Side-chain changes in a nanobody designed against a DDE-type integrase

The target is a DDE-type integrase/transposase/recombinase from the Terrabacteria group, and the sequence used may be a single domain of it. The site combines strands and loops rich in aromatic side chains with a helical edge bearing a lysine and a histidine.

Target sequence: MKGAAQADLVDRHFRRFRTDQLWVADFTYVWTWSGWVYVAFVFDAYSRRVLGWRAATSMATPLVLDCLEMALFARRREGATGFAGLTHHTDAGSVYTSIAFTERLADEHIDPSVGSVGDAYDNSLAESQIGLYKSELIHLEGPWRDVAHVEAATAEWVS

Starting nanobody (VHH) sequence: QVQLVEYGGGSVQAGGYLRLSCVASGSVSRIIAGGWYRQAPGKERELVASIDNDGDIYYADSVKGRFTISRDNAKNTVYLQMNSLKPEDTAVYYCAAVFEDDLEENYWGQGTQVTVSS

Structure prediction before any mutation:
């Protein structure tokens, strides 16, 4: 068992257990007096942090792009120098497979992953984190007036 | 194309009951979440109850324990059972729904009048 083989095993282990290896994206719904509001999130699977989020009245490509840009900005401010080898995963549908979104991932060398074929652990992470968002904020502190009210409260909850 | 229609409104005496239904018509996609709103004359519209696809339910404090929201996936219908009705429940009731194949829009019904007399 030479240093190269052991270093390889340790290197694989550290890659599985560090930030910017796997990001998981998903969204949820919030009922307001003004109608239905979507909240999209990007979580880091290792740190369990919300890296990016956005609230809007439409589940469209700009919403998920803004969410992704927030995550990229936050990680760059914290010293990330590139995202090659990062996987961005979602079960959520067609908005995450749009040309604009997939090209944005490609620009950053981020590998896309879409659908329910992902790791069961990764899928349950998004469910768990959204569940906390709902139980700690949405269900506890309503009623909600509109997207601006949800947005302000979500910003506080994330920080 | 797709329209939501509310049924079951009308006039009742205080302490009575009504059951509202919200039915999708036209080109039919499955309702994955539904909500009931109401607006009394001169007041802002308020959310009364909601139910989403994973079964999360919300009730406004003013109706909790008296109203029950439910969904029948087979009939693509959202219901609001309204018991122990009070005069302050008098309003136009609107349903809203999210369809599985159209997450980009909130769909609203035209409303149904509920009048509760003392």

All structures and binding changes here are computed, not measured. Residues are numbered sequentially along each chain, not by an antibody scheme. Each mutant is made from and compared with the best design so far, called the reference, and its changes are carried forward only if it improves on that design.

At the start, binder Tyr37, Leu47 and Ser50 surround target Trp31, while Val98 and Asn106 of the binder's CDR3 rest on target Trp36. In CDR2, binder Asp52, Asp54 and Asp56 form salt bridges with target Lys134.

Predicted binding after Tyr58→Asn is weaker. The CDR2 tyrosine has no persistent target contact in the starting design, and the mutant cannot be placed reliably on the target, so the contacts do not explain the loss.

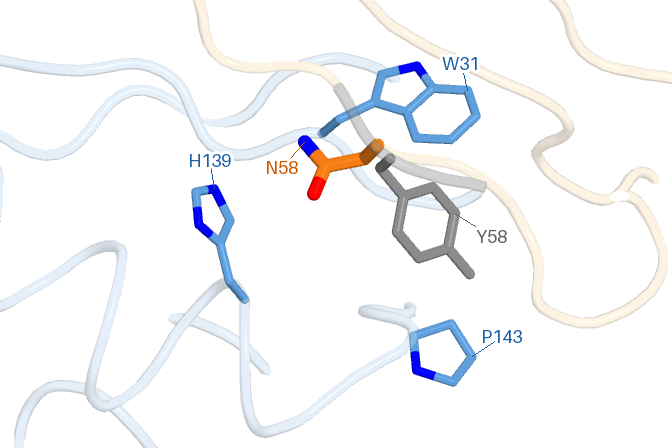
Tyr58→Asn with target Trp31, His139 and Pro143, showing the old side chain in gray, the new one in orange and target residues in blue. Dashes in these pictures mark polar contacts in a single prediction; only those that persist from model to model count as bonds in the text.

For the mutant with Ala33→Asn and Asn53→Asp, computed affinity is similar to that of the reference. In CDR1, Ala33 only grazes target Trp31, whereas asparagine lies against target Tyr29 and Trp36. Binder position 53, previously without a stable partner, also reaches Tyr29. However, binder Asn106 and Trp108 lose their packing on target Trp36 and Gly35, respectively, which may offset the gains. The starting design remains the reference.

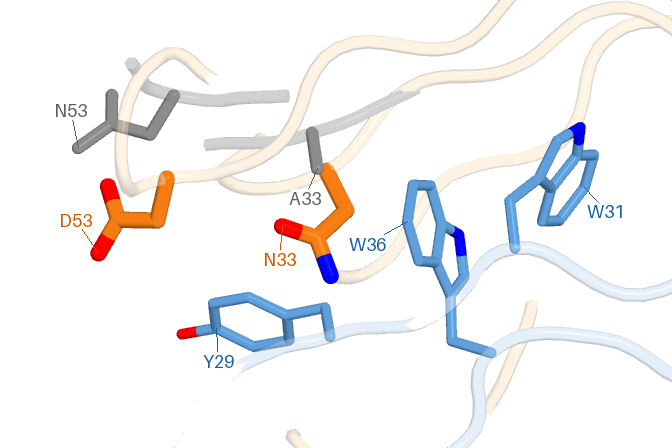
Ala33→Asn and Asn53→Asp with target Tyr29, Trp31 and Trp36.

In the model, Ile57→Leu with Asn106→Gln appears to boost binding greatly. Binder position 57 has no lasting target contact before or after. Binder Gln106 keeps the asparagine's packing and hydrogen bond at target Trp36 and also bonds to the backbone of target Thr57, while binder Val98 gains contact with target Trp31. Glutamine's extra methylene plausibly gives its amide the reach for Thr57, although neither change is tested alone. Both enter the reference.

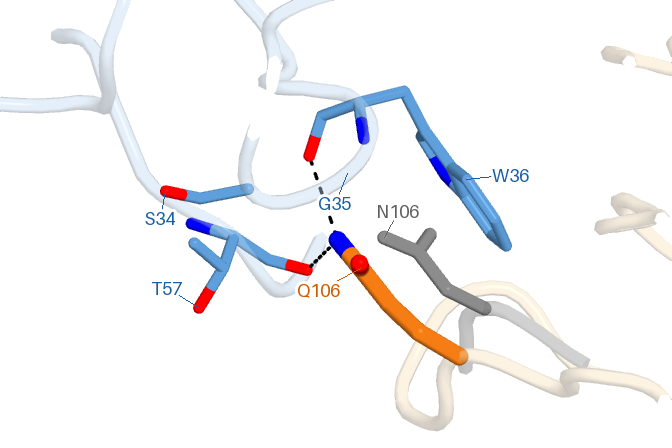
Asn106→Gln with target Ser34, Gly35, Trp36 and Thr57.

Predicted binding after Ala33→Asn alone is stronger. Alanine scarcely reaches target Tyr29 and Trp31, while asparagine settles against target Tyr29 and Trp36, probably filling space that a methyl group leaves open. The binder framework also shifts: Tyr37 bonds to the backbone of target Gly35, Glu44 pairs with target Arg145 and Leu47 meets target Trp33, as some contacts with Trp31 disappear. The earlier, neutral mutant containing Asn33 also carried Asp53 and lacked Leu57 and Gln106, so context seems to matter. Asn33 is carried forward.

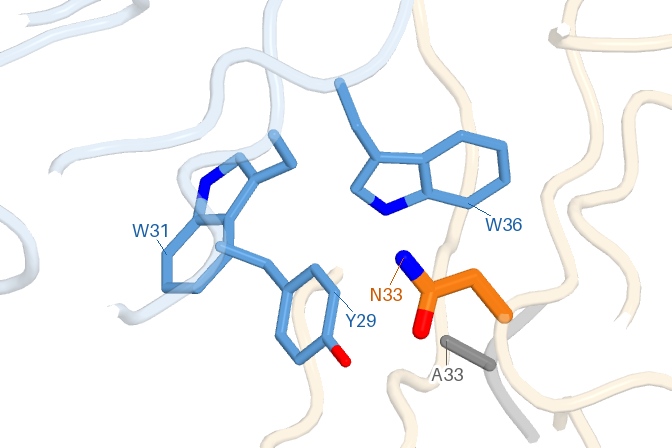
Ala33→Asn with target Tyr29, Trp31 and Trp36.

With Asn33→Leu and Val98→Ile, computed affinity is far lower than that of the reference. Both original residues touch target Trp36, and no dependable bound structure emerges for the mutant. Adding hydrophobic bulk around the same ring may crowd it, but this pair cannot show which change is responsible.

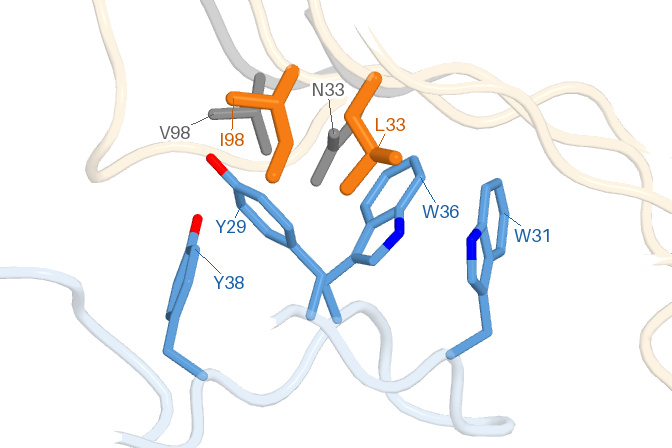
Asn33→Leu and Val98→Ile with target Tyr29, Trp31, Trp36 and Tyr38.

As modelled, Gly35→Leu with Leu103→Phe appears to compromise binding severely. Binder Gly35 lies at the edge of target Trp36, and binder Leu103 rests on target Met59 while its backbone hydrogen-bonds to target Tyr38 and Met59. The mutant's placement is uncertain. There may be no room for a side chain at binder position 35, or the phenyl ring may displace the CDR3 backbone.

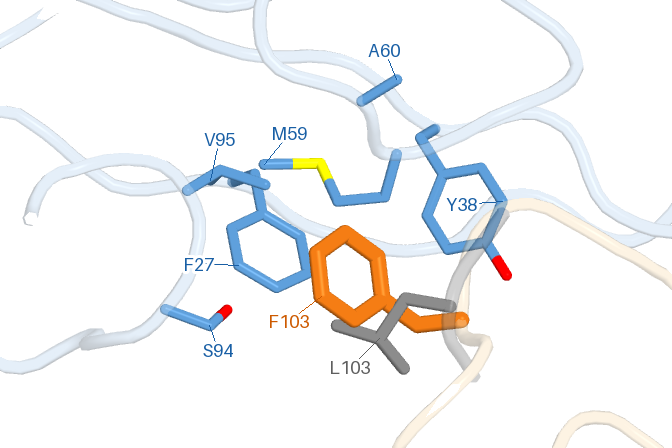
Leu103→Phe, laid onto the earlier design's pose, with target Phe27, Tyr38, Met59, Ala60, Ser94 and Val95.

Predicted binding after Asp52→Leu and Ala97→Trp is much weaker. Binder Asp52 contacts target Tyr29 and forms a salt bridge with target Lys134, while binder Ala97 just brushes target Trp36. No reliable complex is obtained. Leucine cannot replace the charge pair and tryptophan is far bulkier than alanine, so either could account for the loss.

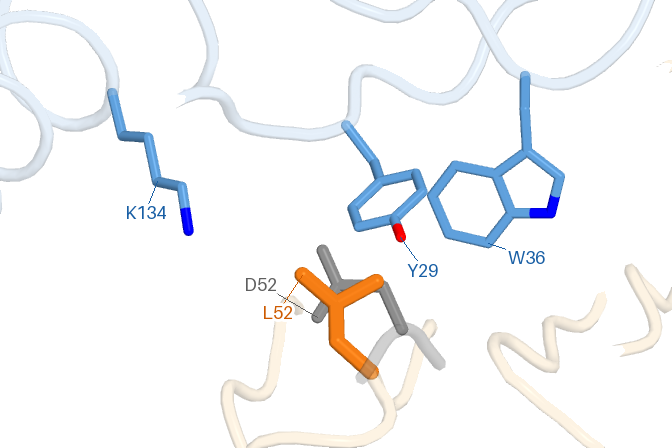
Asp52→Leu with target Tyr29, Trp36 and Lys134.

For Asn33→Ile, computed affinity falls far below that of the reference. Asparagine fits against target Tyr29 and Trp36, but with isoleucine the model finds no convincing arrangement. This single change suggests that a branched hydrophobic side chain suits the position poorly, despite its aromatic neighbours.

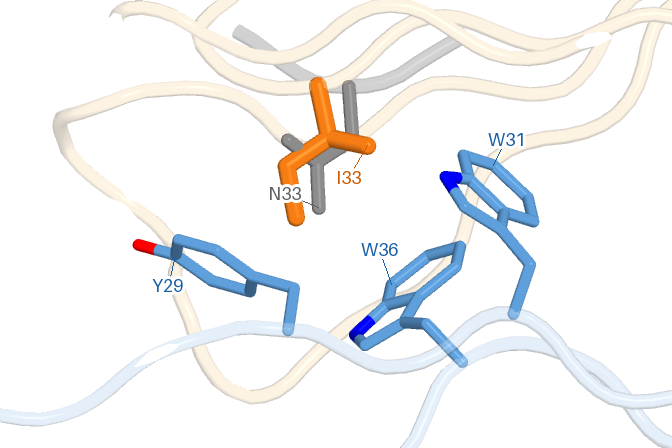
Asn33→Ile with target Tyr29, Trp31 and Trp36.

In the calculation, Asn53→Ser with Tyr58→Arg appears to impair binding. Binder Ser53 exchanges packing on target Tyr29 for a hydrogen bond, and binder Asp54 loses contact with that ring. Binder Tyr58 lies against target Trp31 in the current reference, and arginine keeps this contact while extending to target His139. Reduced packing on Tyr29, the missing aromatic ring or a positive charge near the acidic part of CDR2 may outweigh the new contacts.

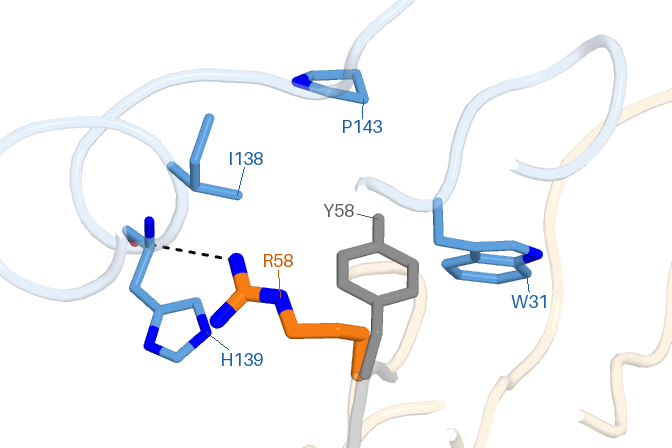
Tyr58→Arg with target Trp31, Ile138, His139 and Pro143.

Predicted binding after Asp54→Leu and Gln106→Tyr is much weaker. In the reference, binder Asp54 touches target Tyr29, and binder Gln106 bonds to the backbone of target Trp36 and Thr57. The mutant has no well-defined binding mode. A rigid tyrosine is unlikely to reproduce the amide's bonds, though removing a negative charge near target Lys134 may also contribute.

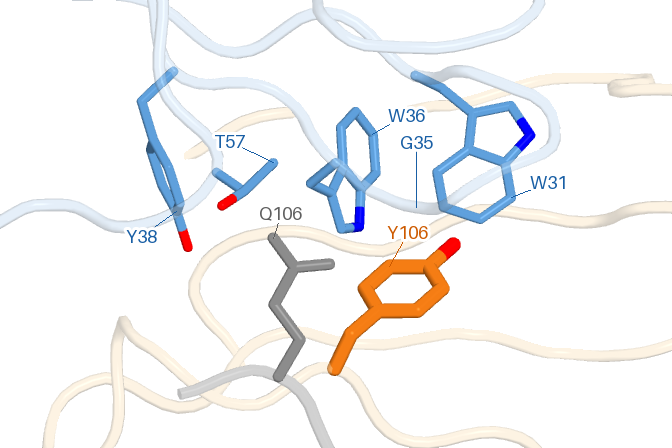
Gln106→Tyr with target Trp31, Gly35, Trp36, Tyr38 and Thr57.

The mutant with Asp56→Thr and Glu104→Gly has far lower computed affinity than the reference. Binder Asp56 lies on target Trp31, pairs with target Lys134 and hydrogen-bonds to target His139. Binder Glu104 touches target Ala60 and bonds through its backbone to target Ser58. The mutant cannot be positioned with confidence, perhaps because threonine removes the charge, glycine loosens CDR3, or both.

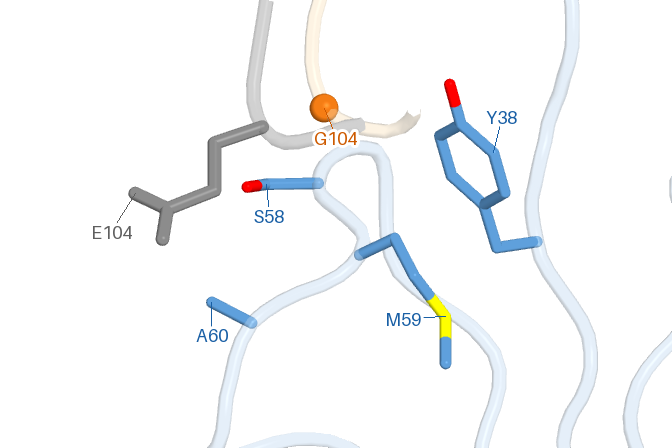
Glu104→Gly with target Tyr38, Ser58, Met59 and Ala60.

In the model, Asn33→Phe appears to weaken binding sharply. Asparagine's fit against target Tyr29 and Trp36 gives way to an unresolved complex. Together with the isoleucine result, this suggests that the space takes a compact polar group much more readily than a larger hydrophobic one.

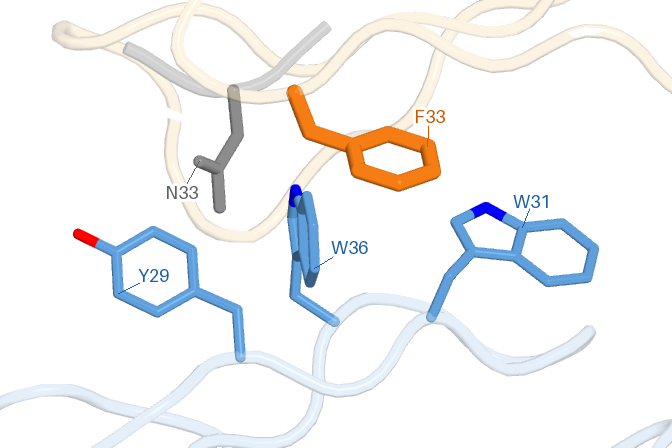
Asn33→Phe with target Tyr29, Trp31 and Trp36.

Predicted binding after Asp56→Tyr and Ala97→Val is weaker. Binder Tyr56 lies against target Trp31 and His139 but lacks the aspartate's salt bridge and hydrogen bond. Binder Asp54 now pairs with target Lys134, and both it and binder Asp52 lose their packing on target Tyr29. Binder position 97 stays marginal to target Trp36, so the lost CDR2 interactions are the likelier, though unproven, cause.

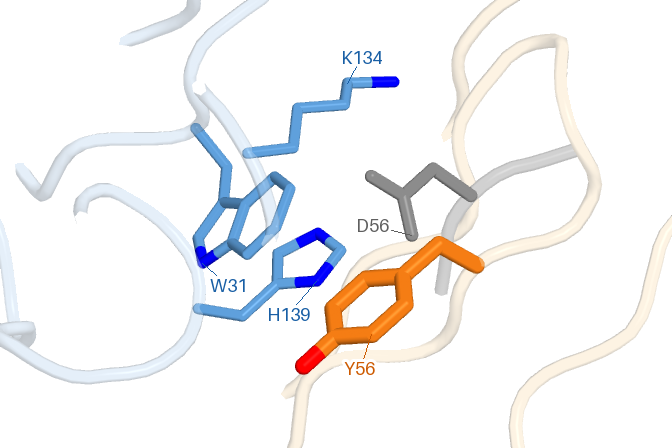
Asp56→Tyr with target Trp31, Lys134 and His139.

With Asn53→Asp and Val98→Ile, computed affinity is higher than that of the reference. Valine contacts only target Trp36, whereas isoleucine, larger by one carbon, spans target Tyr29, Trp36 and Tyr38. Binder positions 53 and 54 ease away from Tyr29, and binder Asp56 gains packing on target His139. Better filling of the aromatic cluster is a plausible explanation, but the changes are not separated. Both are carried forward. The result also points to leucine as the likely liability in the earlier pairing of Asn33→Leu with Val98→Ile.

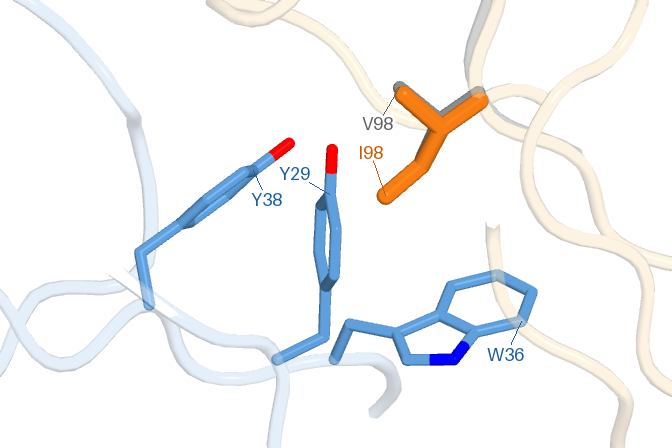
Val98→Ile with target Tyr29, Trp36 and Tyr38.

As modelled, Tyr58→Lys appears to compromise binding severely. Lysine still touches target Trp31, and binder Tyr37 and Ser50 gain contacts there, but binder Asp56 loses its hold on Trp31 and target His139. Since asparagine and arginine also occur at position 58 in poorer mutants, the tyrosine ring may help organize this part of CDR2.

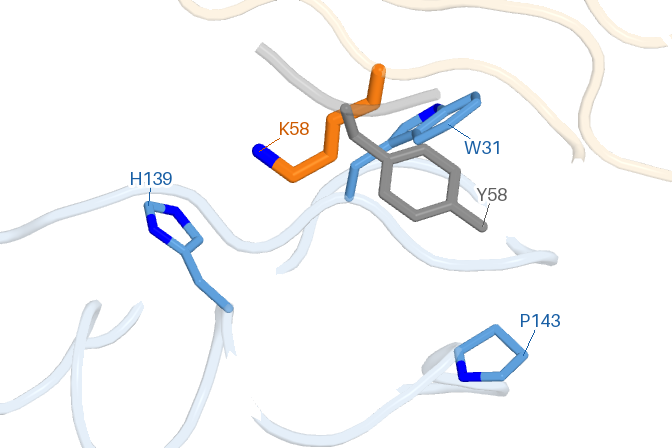
Tyr58→Lys with target Trp31, His139 and Pro143.

Predicted binding after Gly34→Ser and Asp56→Asn is much weaker. Binder Gly34 only skims target Trp36, and the mutant yields no trustworthy structure of the complex. Asparagine preserves the aspartate's shape but cannot form its salt bridge with target Lys134. This fits a need for negative charge, although serine could also strain CDR1.

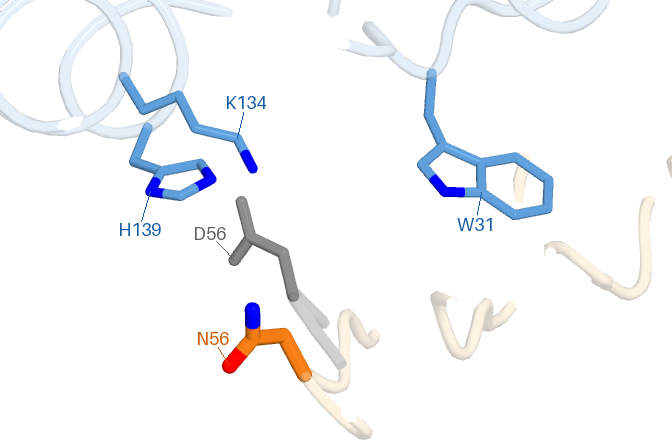
Asp56→Asn with target Trp31, Lys134 and His139.

For Asn33→Pro with Asp54→Ser, computed affinity is lower than that of the reference. Proline retains the packing on target Tyr29 and Trp36, while serine gives up the aspartate's faint contact with target Lys134. Binder Asp56 also stops packing against target His139. These modest differences do not clearly explain the loss, which may reflect proline's backbone constraint or the reduced negative charge.

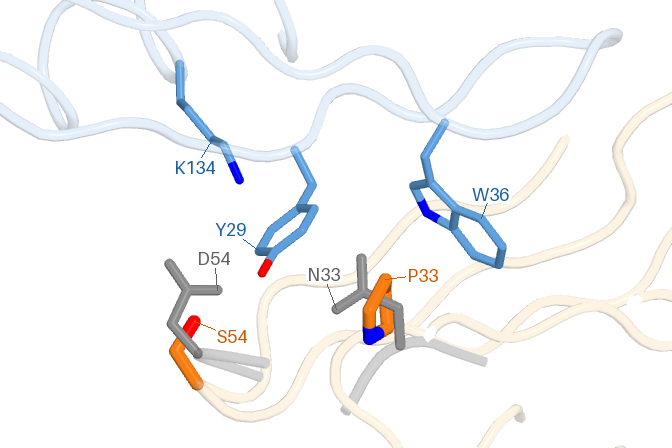
Asn33→Pro and Asp54→Ser with target Tyr29, Trp36 and Lys134.

In the calculation, Leu103→Lys appears to impair binding. Lysine keeps the backbone hydrogen bond to target Tyr38 but loses both the packing and the backbone pairing with target Met59. Binder Glu104 also leaves target Ala60, and binder Gln106 loses its bond to target Thr57. Leucine's hydrophobic contact probably holds this stretch of CDR3 against the target loop.

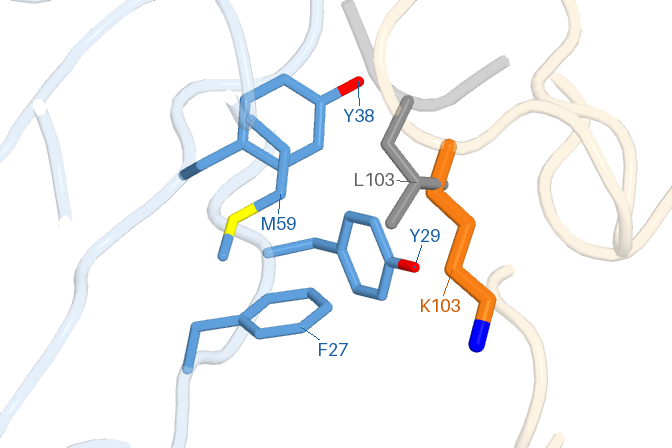
Leu103→Lys with target Phe27, Tyr29, Tyr38 and Met59.

The best design overall carries Ala33→Asn, Asn53→Asp, Ile57→Leu, Val98→Ile and Asn106→Gln. It is predicted to bind far better than the starting nanobody, and its interface is modelled with confidence.

Final sequence: QVQLVEYGGGSVQAGGYLRLSCVASGSVSRIINGGWYRQAPGKERELVASIDDDGDLYYADSVKGRFTISRDNAKNTVYLQMNSLKPEDTAVYYCAAIFEDDLEEQYWGQGTQVTVSS

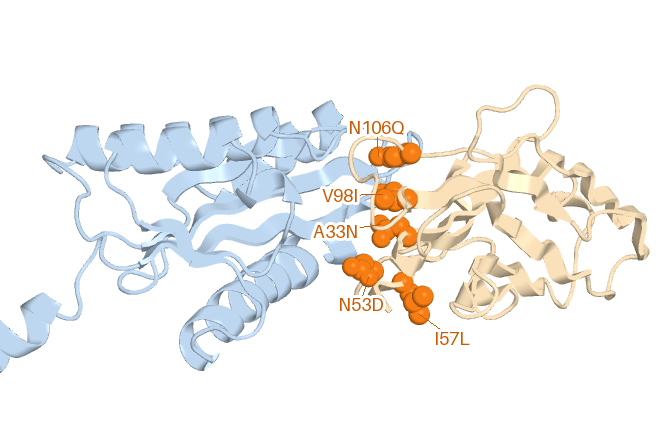
The final complex, with the target in pale blue, the binder in pale orange and side chains that differ from the start as orange spheres.

The predictions favor a binder that meets target Tyr29, Trp36 and Tyr38 with moderately sized side chains: a compact, polar asparagine at position 33 and an aliphatic isoleucine at 98. Along CDR3, they favor leucine at 103 against target Met59, backbone hydrogen bonds from positions 103 and 104, and a glutamine at 106 long enough to reach the backbone of target Trp36 and Thr57. In CDR2, they favor aspartates at 52 and 56 facing target Lys134, and tyrosine at 58 beside target Trp31. Binder framework residues, including Tyr37 and Leu47, complete the interface around target Trp33.

Single changes argue against large hydrophobic residues at binder position 33, asparagine or lysine at 58, and lysine at 103. With less certainty, because the evidence comes from paired changes, the predictions also disfavor removing the CDR2 negative charges, enlarging binder Gly34, Gly35 or Ala97, placing glycine at 104, or introducing aromatic rings at 103 or 106.